User: The target is a DUF370 domain-containing protein from Natranaerobius, and the starting binder is an antibody Fv made of VH and VL.
Target sequence: MFVHIGDNIVLPIKEIVGIFDISVLEDKATRDFLKISEEEGFVKNNKYDNRERSFVLTGQNIYFSPITSVTLKKRIEKIYNQQDGDLFEQEEEDEIDNT
Starting VH and VL: VH: DVQLQESGPGLVKPSQSLSLTCSVTGYSITDGGYWSWIRQFPGNKLEWMGYINSGGSTYFNPSLKSRFSITRDTSKNQFFLKLNSVTTEDTATYYCTRSKREYSQFEFWGQGTSVTVSS VL: DIQLTQTTSSLSASLGDRVTISCRASQDLWYLLNWYQQKPDGTVKLLIYYTYQLKSGVPSRFTASGSGRDYSLAISNLEQEDIATYFCQQGDDYPKTFGGGTKLEIK
The structures and binding effects discussed here are all computed, not measured, and only experiments could confirm them.
In the first trial, with residues numbered sequentially along each chain, VH Ser104Arg and VL Asp92Asn go in together. Real talk, is this pair bad news for binding?

Advisor: Yes, binding is predicted to suffer, so the starting design stays as the baseline. In the baseline, Asp92 in CDR-L3 forms salt bridges with the target's Arg31 and Lys35, and its backbone hydrogen-bonds to Arg31. Ser104 in CDR-H3 makes only slight contact with the target's Glu26. The variant's pose is too uncertain to show what replaces these contacts. A likely factor is that Asn gives up the negative charge facing two basic residues without adding much surface, though the pair can't be separated.

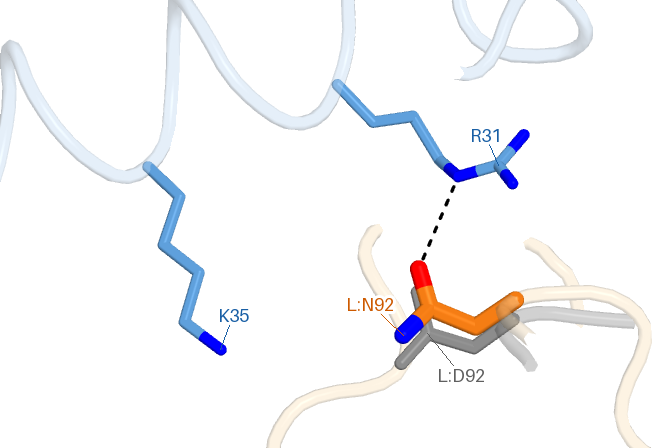
Close-up of VL Asp92Asn near target residues Arg31 and Lys35, with the old side chain gray, the new one orange and the target's residues blue. In every panel, a dashed line is a polar contact in that particular model; the text follows the consensus of the predictions, so the two can differ.

User: Next come three VL mutations on the same baseline: Asp28Ser, Tyr52Leu and Asp93Gly. What happens to binding in this variant?

Advisor: It likely goes down, and the baseline is unchanged. Asp28 in CDR-L1 has a salt bridge with the target's Lys47, although it also sits close to the like-charged Glu38. Tyr52 in CDR-L2 lies against Arg51, and its side chain hydrogen-bonds to the backbone of Glu52. Asp93 in CDR-L3 only grazes Lys28. No reliable placement emerges for the new side chains. The loss of polar and charged partners probably contributes: Ser can't form the salt bridge, and Leu can't form Tyr's hydrogen bond. How much each mutation matters is unknown.

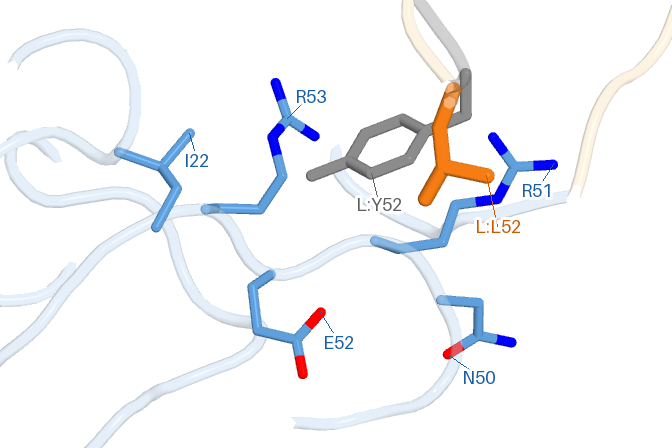
Close-up of VL Tyr52Leu, with the variant laid onto the earlier design's pose, near target residues Ile22, Asn50, Arg51, Glu52 and Arg53.

User: The next trial pairs VL Tyr31Gly with VL Tyr52Ser. Say whether the pair raises binding.

Advisor: It doesn't; the prediction is that it lowers it, and the baseline holds. Tyr31 in CDR-L1 rests on the target's Lys47 and Glu52 and hydrogen-bonds to Glu52. Its neighbour across the interface, Tyr52, covers Arg51 and bonds to the backbone of Glu52. The model can't place the variant with confidence. Gly and Ser are far smaller than Tyr, so the likely cost is lost contact surface along this loop, shared in unknown proportion between the two positions.

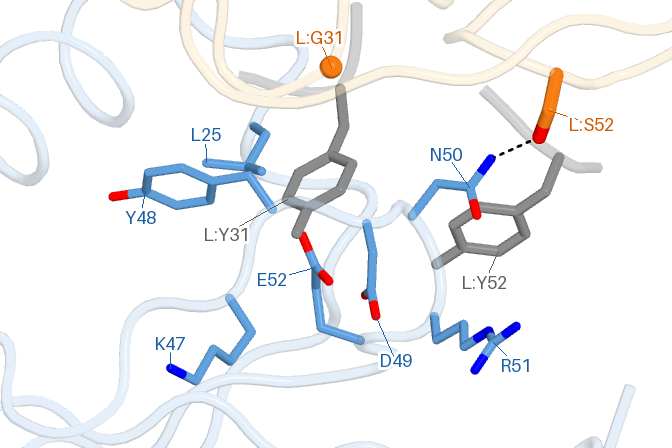
Close-up of VL Tyr31Gly and Tyr52Ser near target residues Leu25, Lys47, Tyr48, Asp49, Asn50, Arg51 and Glu52.

User: Now VL Thr51Ile, Gln53Met and Asp92Tyr are made together. I'd welcome your opinion on whether they push the affinity of the binder up or down.

Advisor: Up, by prediction, and all three carry forward into a new baseline. Thr51 has no steady target contact, but Ile51 rests on the target's Tyr48. Gln53 just reaches Ile22, while Met53 lies against Arg53. Tyr92 gives up Asp92's salt bridges with Arg31 and Lys35, yet keeps the backbone hydrogen bond to Arg31 and covers that residue with its ring. Elsewhere, Tyr31 gains contact with Tyr48 and Phe64, and Tyr50 with Ile22. The added apolar and aromatic surface may outweigh the lost charge pairing, but no single mutation can be credited.

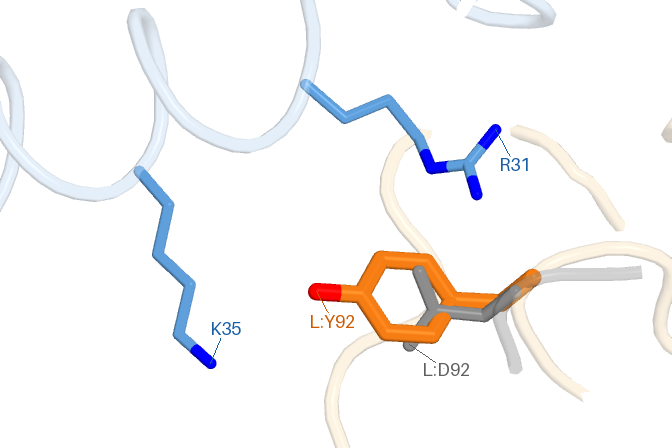
Close-up of VL Asp92Tyr near target residues Arg31 and Lys35.

User: From that new baseline, the next trial makes VH Ser57Gly and VH Arg101Asp. Categorise the pair: affinity-enhancing, affinity-reducing, or affinity-neutral.

Advisor: Affinity-reducing, and strongly so by prediction; neither mutation is kept. Arg101 in CDR-H3 forms a salt bridge with the target's Glu26. Ser57 in CDR-H2 has no steady contact to lose. The variant's own contacts can't be read reliably, but Asp would set a negative charge near Glu26 where a positive one was. That reversal is the likelier problem, though Ser57Gly isn't tested alone.

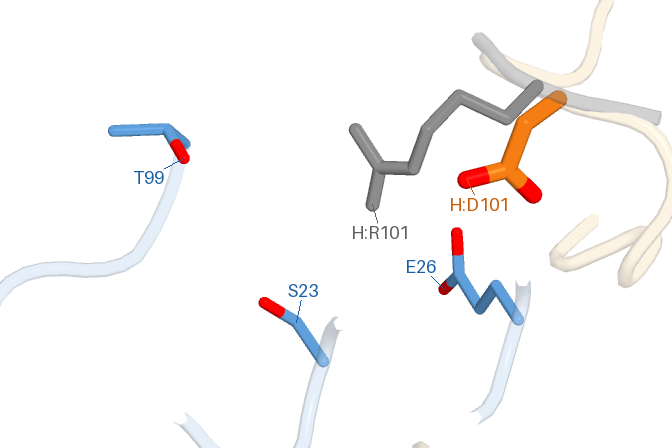
Close-up of VH Arg101Asp, with the variant laid onto the earlier design's pose, near target residues Ser23, Glu26 and Thr99.

User: Next, VH Tyr103Arg is combined with VL Trp30Phe. Predict the direction in which they shift affinity for the target.

Advisor: Downward; affinity is predicted to drop a long way, and the baseline stays. Tyr103 in CDR-H3 covers the target's Glu26, Lys28 and Arg31. Trp30 in CDR-L1 spans Leu34, Lys35, Glu38 and Lys47, and its backbone hydrogen-bonds to Tyr48. The model offers no dependable view of the replacements. One plausible reason is that Arg brings a positive charge close to Lys28 and Arg31. Phe is also smaller than Trp, so the blame can't be divided.

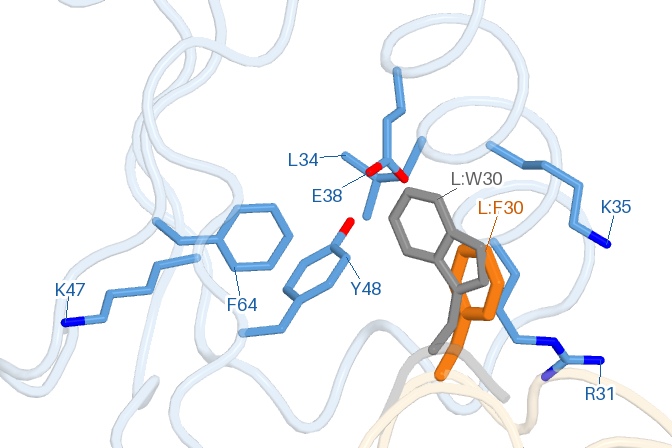
Close-up of VL Trp30Phe near target residues Arg31, Leu34, Lys35, Glu38, Lys47, Tyr48 and Phe64.

User: The next trial takes three mutations: VH Arg101Lys, VH Tyr103Glu and VL Met53Ser. Real talk, is this set bad news for binding?

Advisor: Yes, binding is predicted to suffer badly, and nothing carries forward. Before the change, Arg101 pairs with the target's Glu26, Tyr103 covers Glu26, Lys28 and Arg31, and Met53 rests on Arg53. The new arrangement is unresolved. Lys101 keeps the positive charge, so charge loss there can't be the explanation. Glu103, however, would bring a negative charge towards Glu26, which may hurt. Met53Ser also removes apolar surface, and the trial doesn't isolate any of the three.

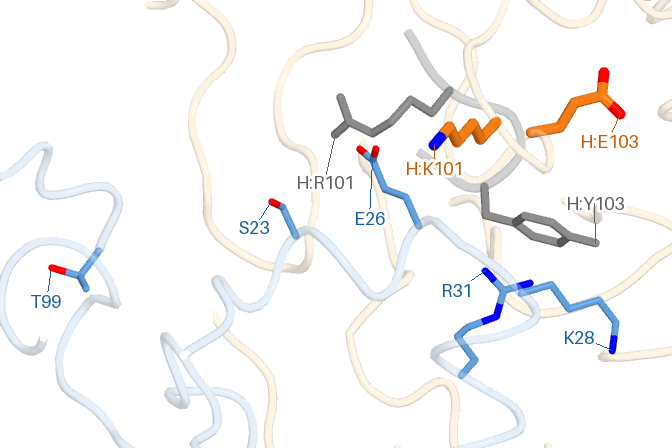
Close-up of VH Tyr103Glu and Arg101Lys near target residues Ser23, Glu26, Lys28, Arg31 and Thr99.

User: Two VH mutations follow, Asp31Ser and Gln105Pro. What happens to binding in this variant?

Advisor: It likely goes down, and the baseline remains. Position 31 in CDR-H1 has no steady target contact before or after, and position 105 in CDR-H3 only brushes Glu26 in both cases. The differences lie elsewhere. VH Ser104 gains a hydrogen bond to Glu26 and VL Ile51 reaches Asn50, but VH Arg101 loses its salt bridge with Glu26. VL Asp28 loses its hydrogen bond to Tyr48 and also moves away from the like-charged Glu38. Losing the Arg101 charge pair may account for the drop, though which mutation causes it is unclear.

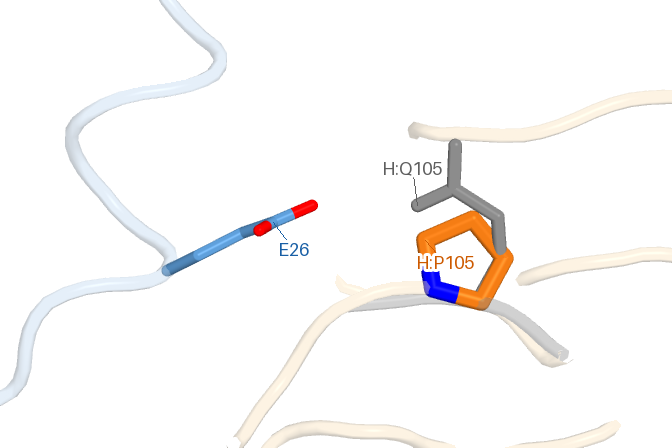
Close-up of VH Gln105Pro, with the old binder laid onto the new pose, near target residue Glu26.

User: Now VL Asp28Glu and VL Leu32Phe are tried together. Say whether the pair raises binding.

Advisor: It doesn't; it is predicted to lower it greatly, so neither is kept. Asp28 has its salt bridge with the target's Lys47 and a hydrogen bond to Tyr48, with Glu38 close by. Leu32, also in CDR-L1, nestles against Leu25, Glu26 and Arg31. The variant's contacts remain unclear. Glu preserves the charge and Phe stays apolar, so size is the likelier issue: both new side chains are larger. Which one does the damage is unresolved.

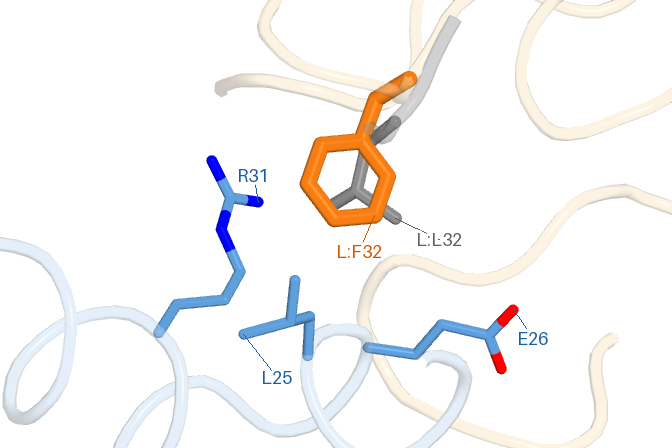
Close-up of VL Leu32Phe near target residues Leu25, Glu26 and Arg31.

User: The next trial joins VH Tyr103Lys to VL Leu29Gly. I'd welcome your opinion on whether they push the affinity of the binder up or down.

Advisor: Down, and by a large predicted margin; the baseline stands. Tyr103 lies over the target's Glu26, Lys28 and Arg31, whereas Leu29 in CDR-L1 has only a marginal touch on Tyr48. No trustworthy pose shows what follows. Lys would put a positive charge near Lys28 and Arg31 in place of a neutral ring, which is a reasonable suspect. Leu29Gly could still contribute.

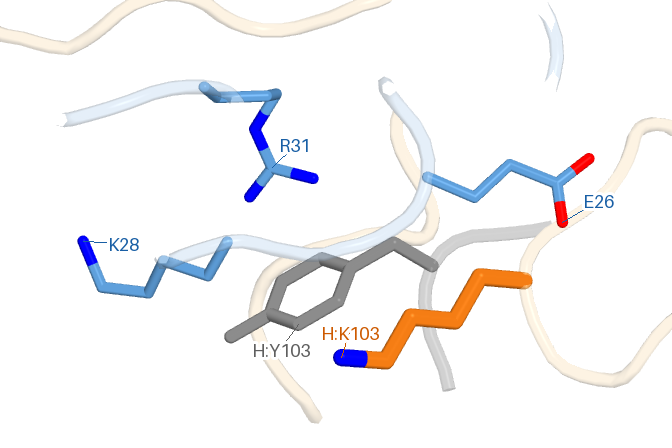
Close-up of VH Tyr103Lys near target residues Glu26, Lys28 and Arg31.

User: Next are VL Tyr31Ser and VL Tyr52Val. Categorise the pair: affinity-enhancing, affinity-reducing, or affinity-neutral.

Advisor: Affinity-reducing, with a large predicted loss, so both tyrosines stay in the baseline. Tyr31 now touches the target's Ile22, Leu25, Lys47, Tyr48, Glu52 and Phe64, and hydrogen-bonds to Glu52 and to the backbones of Lys47 and Tyr48. Tyr52 rests on Arg51. The replacements can't be placed with any certainty. Ser and Val both lack an aromatic ring and offer less surface, a probable cause that applies to both positions.

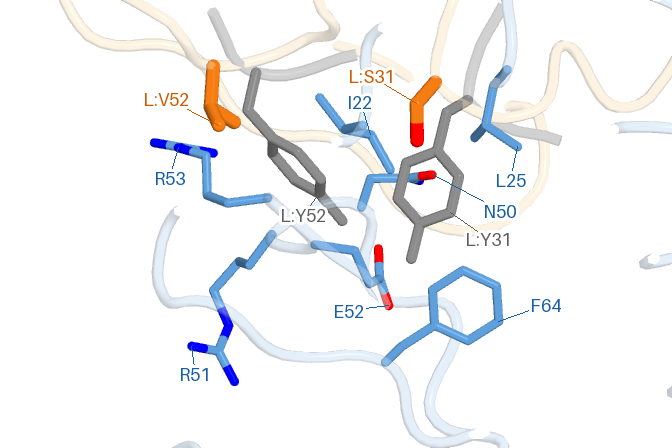
Close-up of VL Tyr31Ser and Tyr52Val near target residues Ile22, Leu25, Asn50, Arg51, Glu52, Arg53 and Phe64.

User: In the next trial, VH Ser99Ala and VH Arg101Gly change together. Predict the direction in which they shift affinity for the target.

Advisor: Downward; affinity likely drops sharply, and the baseline is retained. Both residues are in CDR-H3, but only Arg101 has a steady contact, its salt bridge with the target's Glu26. The variant's interface is not resolved. Gly has no charged side chain to pair with Glu26, which probably matters, although Ser99Ala hasn't been ruled out as a contributor.

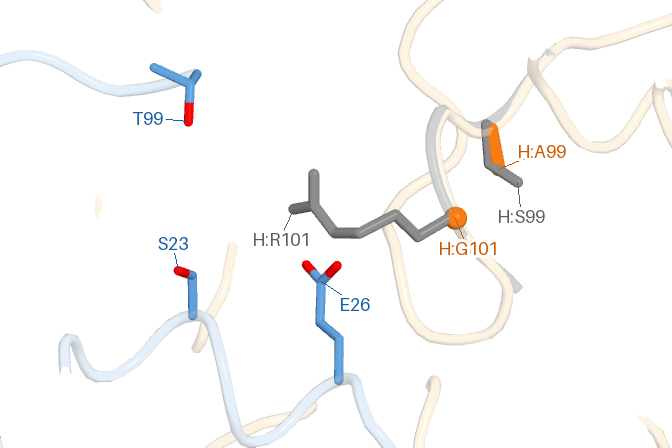
Close-up of VH Arg101Gly and Ser99Ala, with the variant laid onto the earlier design's pose, near target residues Ser23, Glu26 and Thr99.

User: VL Trp30Ile and VL Tyr52Asp come next. Real talk, is this pair bad news for binding?

Advisor: Yes, binding is predicted to suffer heavily, and neither mutation is adopted. Trp30 covers the target's Leu34, Lys35, Glu38 and Lys47, with a backbone hydrogen bond to Tyr48, while Tyr52 lies on Arg51. The prediction gives no firm new contacts. Ile is apolar but much smaller than Trp, and Asp is smaller than Tyr, so lost surface is a fair inference. Even a negative charge near Arg51 doesn't rescue the pair.

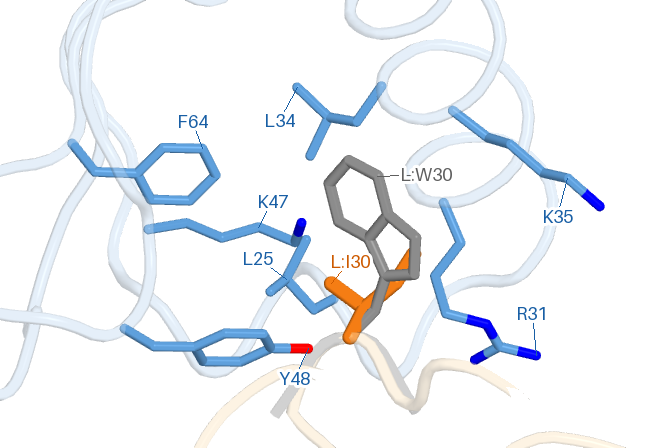
Close-up of VL Trp30Ile, with the variant laid onto the earlier design's pose, near target residues Leu25, Arg31, Leu34, Lys35, Lys47, Tyr48 and Phe64.

User: Now a glutamate goes into each chain: VH Tyr103Glu and VL Tyr31Glu. What happens to binding in this variant?

Advisor: It likely goes down, by a lot, and the baseline is kept. Tyr103 contacts the target's Glu26, Lys28 and Arg31; Tyr31 spreads from Ile22 and Leu25 to Tyr48 and Phe64 and hydrogen-bonds to Glu52. The replacements have no well-defined positions. Both would bring a negative charge near a target glutamate, Glu26 or Glu52, so repulsion is a sensible inference. The trial can't say which position costs more.

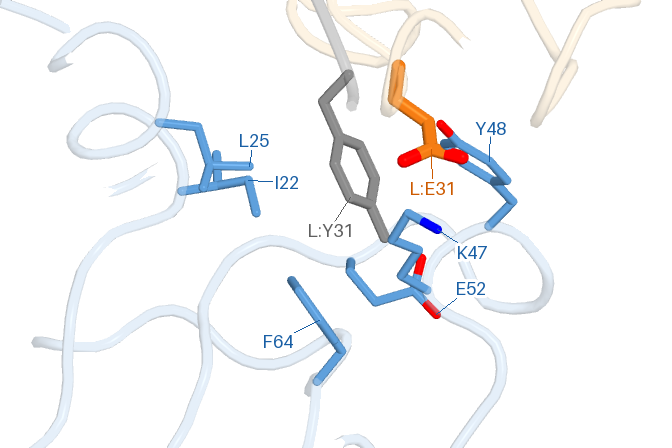
Close-up of VL Tyr31Glu, with the variant laid onto the earlier design's pose, near target residues Ile22, Leu25, Lys47, Tyr48, Glu52 and Phe64.

User: The next trial brings back two mutations in a new pairing, VH Tyr103Arg and VL Leu32Phe. Say whether the pair raises binding.

Advisor: It doesn't; the model expects it to lower binding severely, leaving the baseline as it was. Tyr103 covers the target's Glu26, Lys28 and Arg31, and Leu32 fits against Leu25, Glu26 and Arg31, so both share part of the same surface. Their replacements aren't confidently positioned. Extra positive charge near Lys28 and Arg31 may be unfavorable, and the larger Phe may add to the problem, but their effects remain entangled.

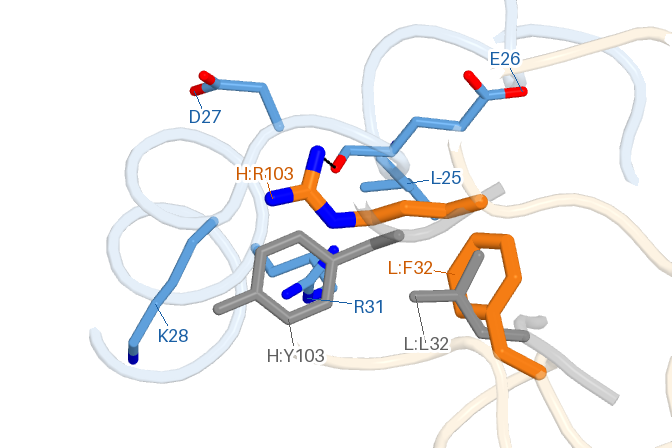
Close-up of VH Tyr103Arg and VL Leu32Phe near target residues Leu25, Glu26, Asp27, Lys28 and Arg31.

User: Next, VL Lys55Gln and VL Gly91Ser are made together. I'd welcome your opinion on whether they push the affinity of the binder up or down.

Advisor: Up, by a large predicted margin, and both join the baseline. Position 55 is in CDR-L2 and position 91 in CDR-L3, next to Tyr92. Neither has a steady target contact before or after the change. The contacts therefore don't explain the gain, and the trial doesn't show whether one mutation or both produce it.

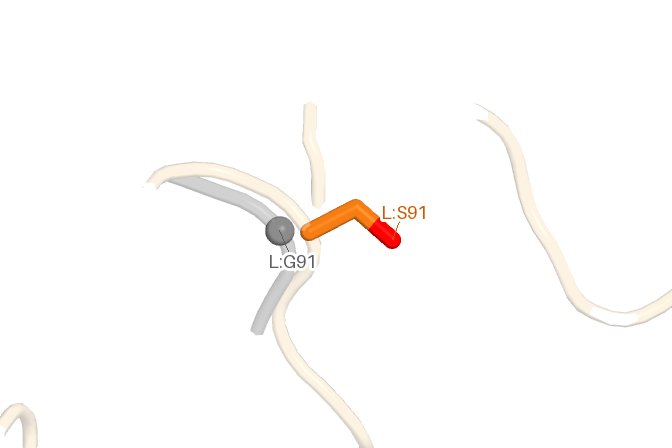
Close-up of VL Gly91Ser, with no target residue close enough to be drawn.

User: From this updated baseline, VL Leu29Ser, Tyr31Lys and Tyr52Arg are combined. Categorise the set: affinity-enhancing, affinity-reducing, or affinity-neutral.

Advisor: Affinity-reducing, again with a large predicted drop, so none is carried forward. The binder also adopts a different pose. Lys31 gains a salt bridge with the target's Glu38 and still touches Tyr48, but it loses Tyr31's contacts with Ile22, Leu25, Lys47, Glu52 and Phe64. Arg52 has no steady contact, whereas Tyr52 lay on Arg51 and Glu52 and hydrogen-bonded to both residues. Ser29 loses Leu29's faint touch on Tyr48. One new charge pair probably can't repay that much lost surface.

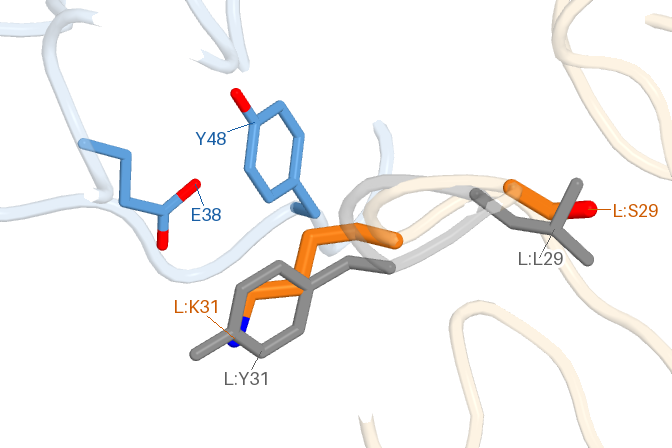
Close-up of VL Tyr31Lys and Leu29Ser, with the old binder laid onto the new pose, near target residues Glu38 and Tyr48.

User: The next trial makes VH Arg98His and VL Asp28Trp. Predict the direction in which they shift affinity for the target.

Advisor: Downward; affinity is predicted to fall far, and the baseline stays. Position 98 in CDR-H3 has no steady contact either way. Trp28 rests on the target's Tyr48 and Asn50, but Asp28's salt bridge with Lys47 and hydrogen bond to Tyr48 are gone. The pose shifts too: VH Tyr103 leaves Glu26, and VL Trp30 leaves Glu38 and Lys47, despite some new contacts with Arg31 and Asn50. Trp's bulk and lack of negative charge may both be unsuitable here, though Arg98His is not excluded.

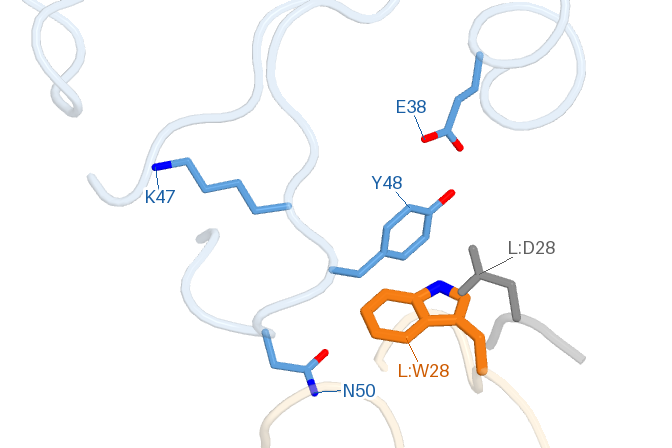
Close-up of VL Asp28Trp near target residues Glu38, Lys47, Tyr48 and Asn50.

User: Which design ranks best overall?

Advisor: The best is the one with VL Thr51Ile, Gln53Met, Lys55Gln, Gly91Ser and Asp92Tyr, on an unchanged VH. It is predicted to bind far better than the start, and its modelled interface is only moderately certain.
Final VH and VL: VH: DVQLQESGPGLVKPSQSLSLTCSVTGYSITDGGYWSWIRQFPGNKLEWMGYINSGGSTYFNPSLKSRFSITRDTSKNQFFLKLNSVTTEDTATYYCTRSKREYSQFEFWGQGTSVTVSS VL: DIQLTQTTSSLSASLGDRVTISCRASQDLWYLLNWYQQKPDGTVKLLIYYIYMLQSGVPSRFTASGSGRDYSLAISNLEQEDIATYFCQQSYDYPKTFGGGTKLEIK

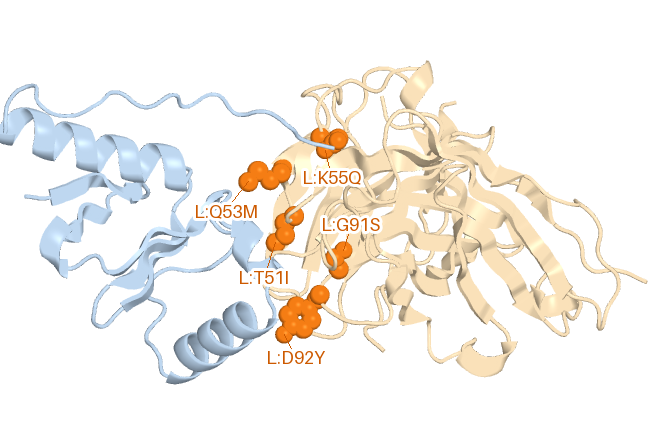
The whole final complex, with the target pale blue, the binder pale orange and the side chains that differ from the start shown as orange spheres.

User: So what does this target want from a binder?

Advisor: The predictions favor a broad VL surface supported by a smaller VH contribution. At VL 31 and 52 they favor Tyr: every smaller or charged replacement tried falls in a losing combination. At VL 30, Trp is favored over Phe and Ile, and at VL 32, Leu over the larger Phe. VL 28 seems to suit Asp, which pairs with the target's Lys47; Ser, Glu and Trp all appear in weaker variants.

On VH, the predictions favor a neutral aromatic Tyr at 103, where Arg, Lys and Glu all accompany large losses, and Arg at 101 facing Glu26. Asp and Gly there lose the positive charge, while Lys keeps it but is tested only alongside other changes.

Apolar Ile51 and Met53 and aromatic Tyr92 on VL look useful as a group. Gln55 and Ser91 also belong in the favored design, for reasons the contacts don't reveal. What to avoid, then, is shrinking the VL tyrosines or Trp30, placing acids near Glu26 or Glu52, and adding positive charge near Lys28 and Arg31. Since nearly every mutation was tested in company, these are leanings, and single changes would be needed to settle them.